Side-chain replacements in a minibinder against chemotaxis protein CheW

The target was CheW from Ruthenibacterium, taken as this sequence: MDTNQNFAELTEKEGSELEGKYLTFWTDGQLFAIPIANVMQIVQMQEITEIPEFPMYAKGVIDLRGKMIPVMDLRLRLGKMEATYDAHTCIIVMNFNDANVGLIVDSVDEVAPIDEESVSPSPSIGSGVASQFLKGLAKNSRGVILLLSLDQVLGDNFYSAFA

The starting design was a helical minibinder of 92 residues: EELSEEEFEEVFSSGFLRKLFGLTEEEIKEAFKKAKESGEEEDEGEIFEMVEDFLKEVKVSRIDRVQARILALKYPKEFKELYKIYKKKKKQ

The site centred on a hydrophobic patch of the target formed by I36, M40, I42, V108 and V111, with charged residues such as E17, R65 and K67 around it. Binder helix 5 covered much of the patch, helix 1 reached target M40, R65 and K67, and helix 4 met target E17. All structures and effects on binding described here came from prediction, not from laboratory experiments.

In round 1, the E10→I + E44→D variant was predicted to bind more tightly than the starting design and became the current lead. In helix 1, binder E10 had formed a salt bridge with target K67 and a backbone hydrogen bond with target R65. Isoleucine instead lay against target M40 and K67, whose long side chains offer nonpolar surface. In helix 4, the shortened residue 44 moved from target E17 to T11 as the pose shifted. Either replacement could have supplied the gain.

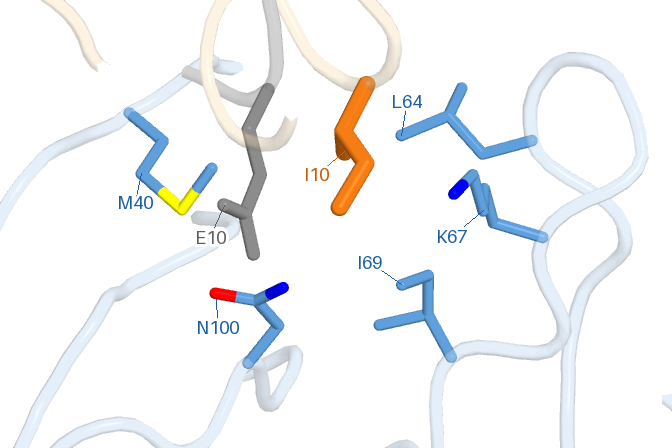
E10→I near target M40, K67 and N100, with the old binder overlaid on the new pose, the old side chain gray, the new one orange and target residues blue. Throughout, dashed lines are the polar contacts of just the one model drawn; the text follows the consensus of the predictions, so the two can differ.

Round 2 tested V11→I + F54→L, which improved predicted binding and was carried forward. Binder residue 11 exchanged packing against target M40 for a backbone hydrogen bond to Q41, while residue 54 had no steady contact in either form. Binder E6 and I10 also reached target N100, and binder F12 met target R65, suggesting a better seated helix 1.

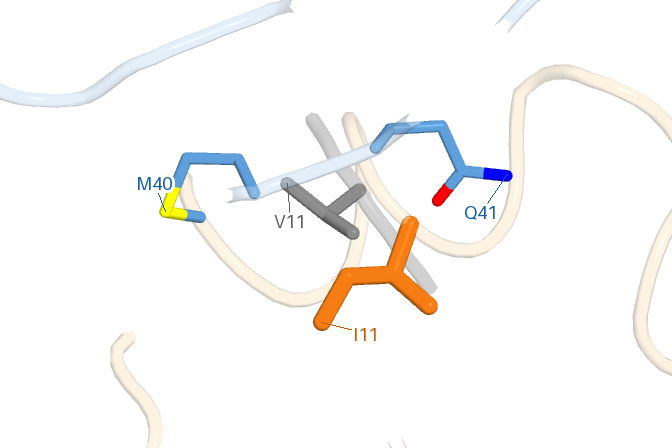
V11→I beside target M40 and Q41.

With E25→W + L73→I in round 3, predicted binding moved downward, and the lead stood. Tryptophan gave up the salt bridge from helix 3 to target R65 and found no new partner. In helix 5, binder L73 had touched target F7, L10 and I36, whereas isoleucine, which branches nearer the backbone, kept only I36.

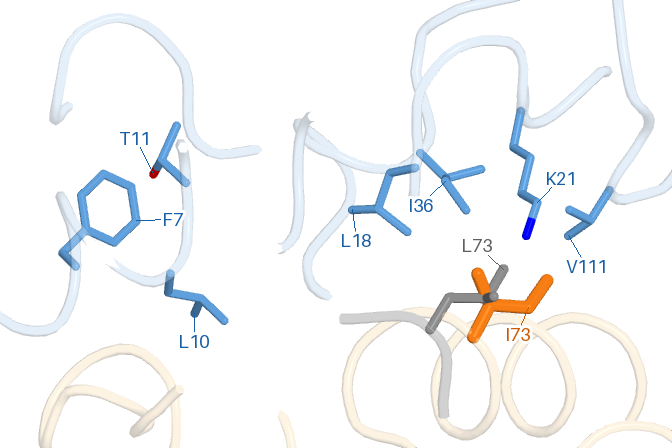
L73→I among target F7, L10, I36 and V111.

In the F48→D + R65→K variant of round 4, modelled recognition of the target was poorer than in the current lead. The ring of binder F48, in helix 4, had covered target F7, A8 and T11, a largely nonpolar surface that aspartate left unengaged. Lysine at binder position 65 kept the positive charge but lost the salt bridge to target D2. Neither replacement was retained.

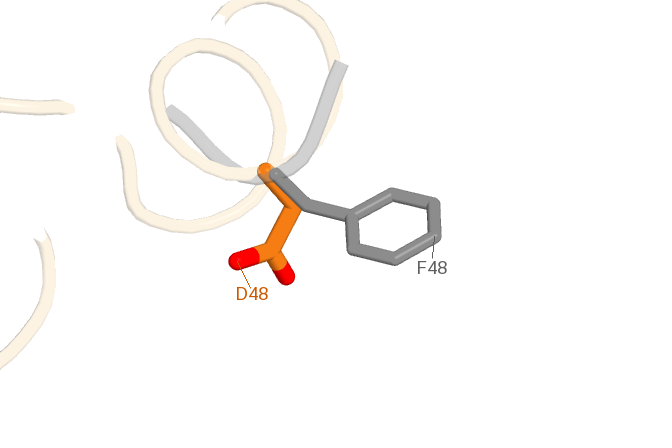
F48→D, with the old binder overlaid on the new pose and no target residue near enough to draw.

Introduced into the current lead in round 5, R62→H + R65→I produced a large loss in predicted binding and was discarded. Binder R62 had only grazed target V108 and D109, but histidine sat against target L18 and I36, hydrogen bonding to the backbone of I36 and V39. These contacts belonged to a different pose, in which binder I65 had no steady partner and the salt bridge to target D2 was gone.

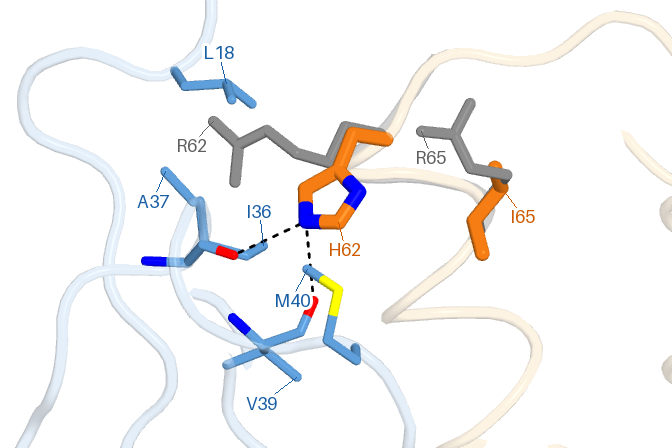
R62→H + R65→I with target L18, I36 and V39, the old binder overlaid on the new pose.

Round 6 predicted that, were the binder to take on E7→I + D44→M, it would lose binding strength, so the lead was kept. Binder residue 7 left target M40, while methionine still touched target T11. Helix 1 also lost contacts with target N100 and R65, which new packing by helix 5 apparently did not offset.

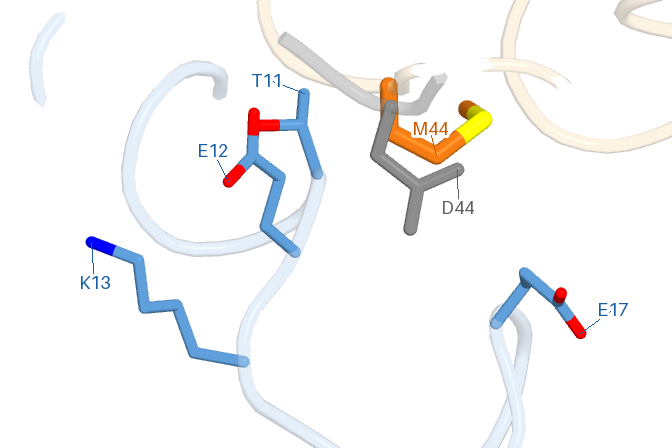
D44→M near target T11, K13 and E17.

In round 7, the V51→A + E52→A variant was computed to bind more weakly than the current lead and was dropped. Binder V51 had rested on target F7, and binder E52 had brushed the same ring. Neither alanine held that contact, probably because a methyl group was too short, and the pose shifted.

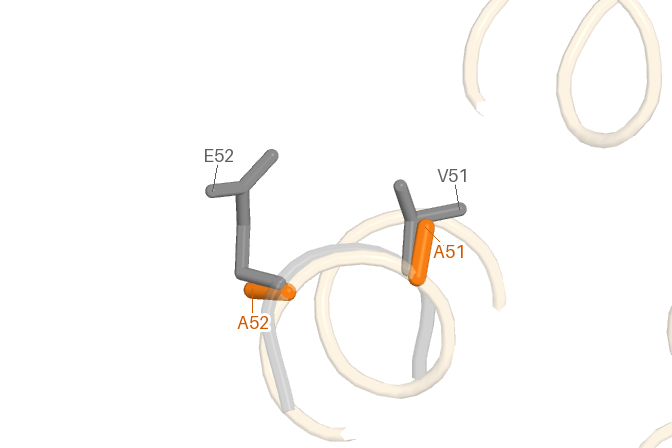
V51→A + E52→A, with the old binder overlaid on the new pose and no target residue near enough to draw.

Round 8 tested R62→W + V66→E, which greatly worsened predicted binding and was not kept. Binder V66 had sat loosely over target L23, I42 and V108 to V111. Glutamate there would face hydrophobic side chains and the acidic target residues D109 and E110, a plausible mismatch, but no reliable pose emerged to support this reading.

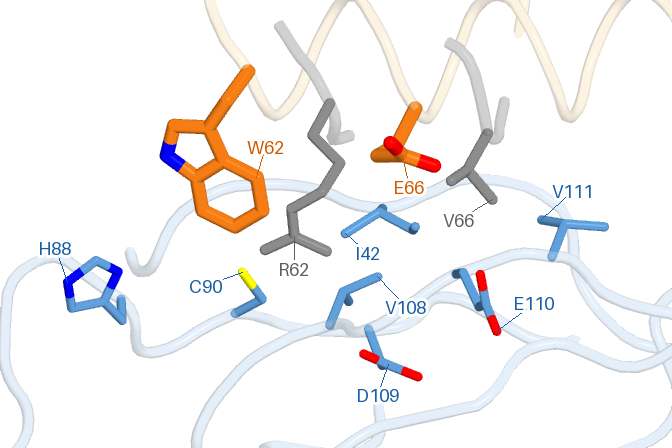
R62→W + V66→E with target I42, V108, D109 and E110.

With E25→M + D44→V in round 9, predicted binding fell steeply, and the lead was unchanged. Neutral methionine could not form the salt bridge to target R65. Valine touched target T11 and G15, but its side chain could offer no hydrogen bond to that loop region.

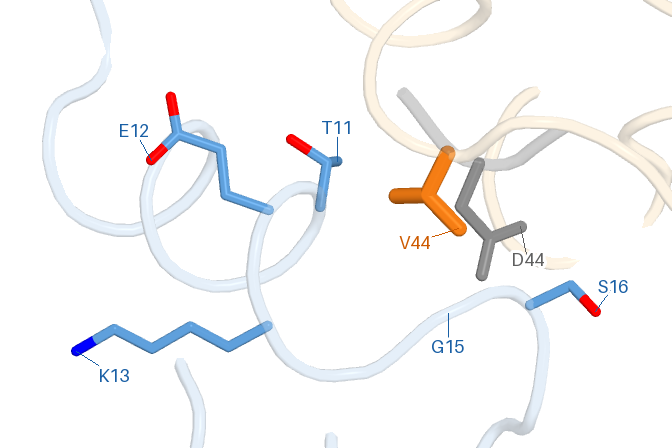
D44→V near target T11, K13 and G15.

In the F48→K + Q67→M variant of round 10, modelled recognition was about equal to that of the current lead, which stayed in place. Methionine preserved packing against target Q41 and I42 without the hydrogen bonds of glutamine. Lysine surrendered the contacts with target F7, A8 and T11 and approached the like charge of target K21. The contacts did not explain why these losses were tolerated.

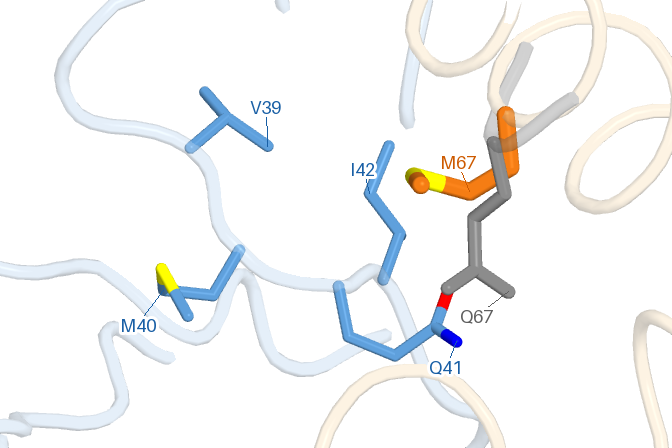
Q67→M beside target Q41 and I42.

Introduced in round 11, E25→R + V66→M produced a large loss in computed binding and was rejected. Reversing the charge at binder position 25 removed the salt bridge to target R65. Methionine pressed against target L23, I42 and E110, while binder S14 and Q67 lost their hydrogen bonds to target Q41, so the added bulk may have disturbed the neighbouring fit.

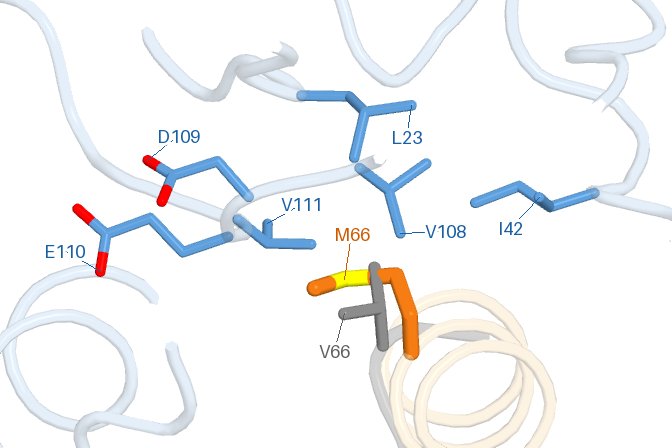
V66→M among target L23, I42 and E110.

Were the binder to take on E9→D + V66→F, as modelled in round 12, the result would be far weaker binding, and the pair was set aside. Aspartate gained a salt bridge to target K67, and phenylalanine lay across target V108, D109 and E110. However, binder Q67 lost contacts with target Q41 and I42, and binder R65 lost its salt bridge to target D2, again consistent with crowding at position 66.

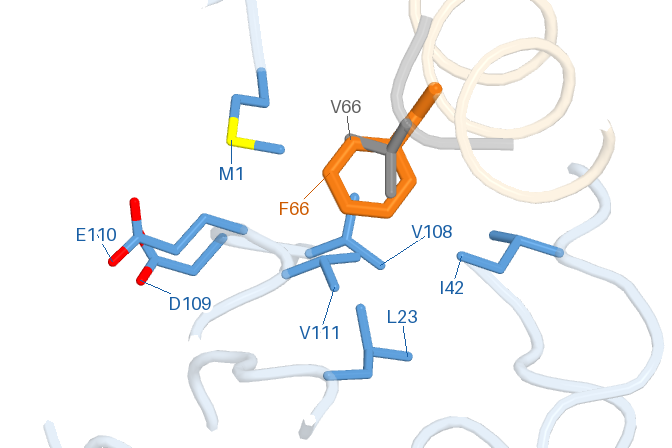
V66→F beside target V108, D109 and E110.

In round 13, the E52→D + R62→A variant was predicted to bind much more weakly than the current lead and was not adopted. The replaced residues lost only marginal contacts, with target F7 and D109 respectively, too little to explain the outcome. Farther away, helix 1 exchanged several contacts and let go of target N100.

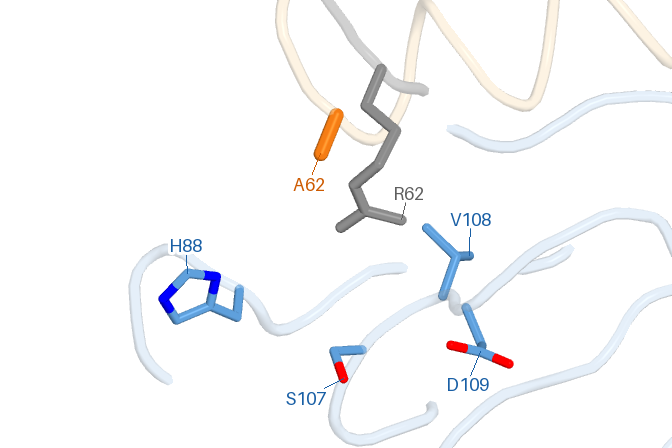
R62→A near target V108 and D109.

Round 14 examined R62→L + L73→A, which sharply worsened predicted binding and was discarded. No dependable pose was obtained. Alanine presumably could not span target F7, L10 and I36 as leucine had, but its effect could not be separated from the removal of binder R62.

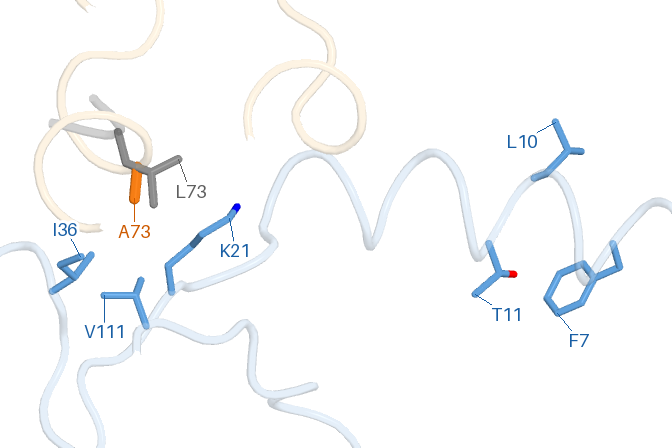
L73→A with target F7, L10 and I36.

With K19→R + D44→N in round 15, predicted binding moved upward, and the variant became the current lead. Asparagine kept the contact with target T11 and added hydrogen bonds to the backbone of target K13 and G15. Unlike aspartate, its amide can donate hydrogen bonds and brings no negative charge to this acidic stretch. Residue 19, in helix 2, had no steady contact before or after, making N44 the likelier, though unproven, source of the gain.

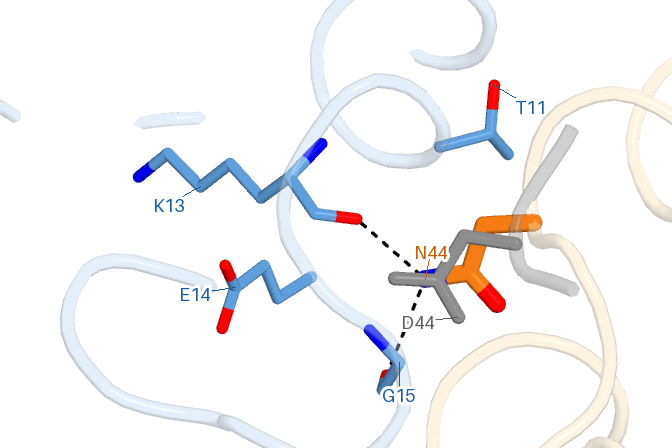
D44→N beside target T11, K13, E14 and G15.

In the S13→T + E25→A variant of round 16, modelled recognition was poorer than in the current lead, which was retained. Threonine gained a backbone hydrogen bond to target R65 but left target L64. Alanine removed the salt bridge to that same arginine, and binder F12 no longer rested against it.

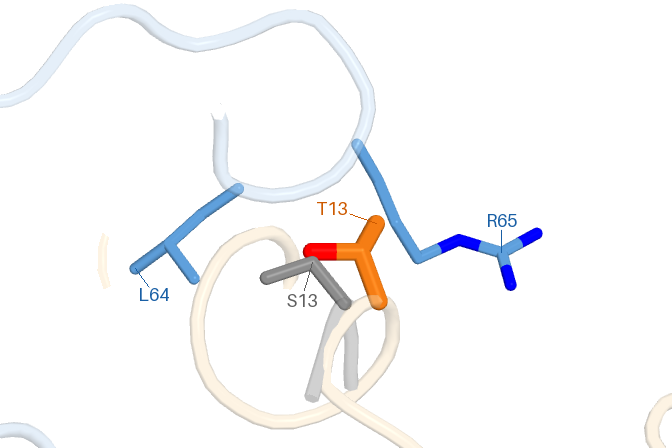
S13→T beside target L64 and R65.

Introduced in round 17, F12→M + L73→F produced essentially no net change in predicted binding and was not carried forward. Methionine still lay against target R65, while phenylalanine kept target I36 and V111 and traded F7 and L10 for K21. Both positions seemed to accept another large hydrophobic side chain.

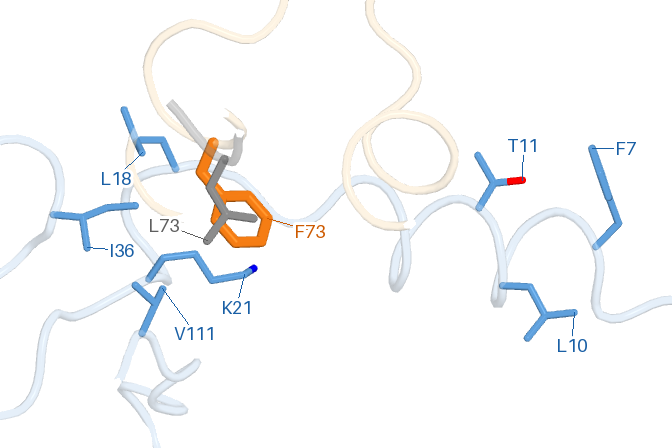
L73→F among target F7, K21, I36 and V111.

Round 18 predicted that, were the binder to take on I10→V + R69→M, a large loss of binding would follow. The smaller valine made a backbone hydrogen bond to target Q41 but no longer reached M40 or N100. In helix 5, methionine kept target V111 and lost F7. The pose shifted and other helix 1 contacts fell away, so the damage may have spread beyond either site.

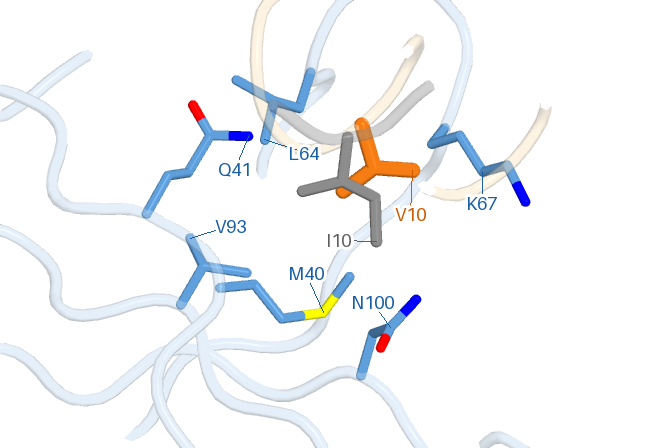
I10→V near target M40, Q41 and N100.

The best design was therefore that of round 15, which carried E10→I + V11→I + K19→R + E44→N + F54→L and was predicted to bind far better than the start. Its sequence was: EELSEEEFEIIFSSGFLRRLFGLTEEEIKEAFKKAKESGEEEDNGEIFEMVEDLLKEVKVSRIDRVQARILALKYPKEFKELYKIYKKKKKQ

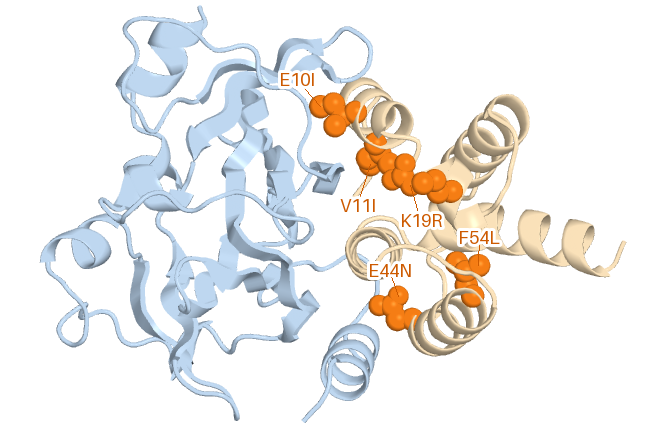
The whole final complex, with the target pale blue, the binder pale orange and side chains that differ from the start as orange spheres.

Although paired replacements left individual contributions uncertain, the predictions favored hydrophobic packing edged by specific polar contacts. In the confidently modelled final interface, binder I10 covered target M40 and N100, binder F48, V51, R69 and L73 gathered around target F7, and binder I63 and I70 lay on the target strands. Binder Q67 and K74 hydrogen bonded to the target backbone, although losing F48 and Q67 together was tolerated. The preferred side chains were isoleucine at binder positions 10 and 11, a large hydrophobic group at 12 and 73, glutamate at 25 opposite target R65, and a short amide at 44 beside the target loop. The predictions also favored keeping binder R62, for reasons its slight contacts did not reveal. They disfavored bulk or charge at 66, hydrophobic residues at 44, and trimming the nonpolar side chains at 10, 51 and 73.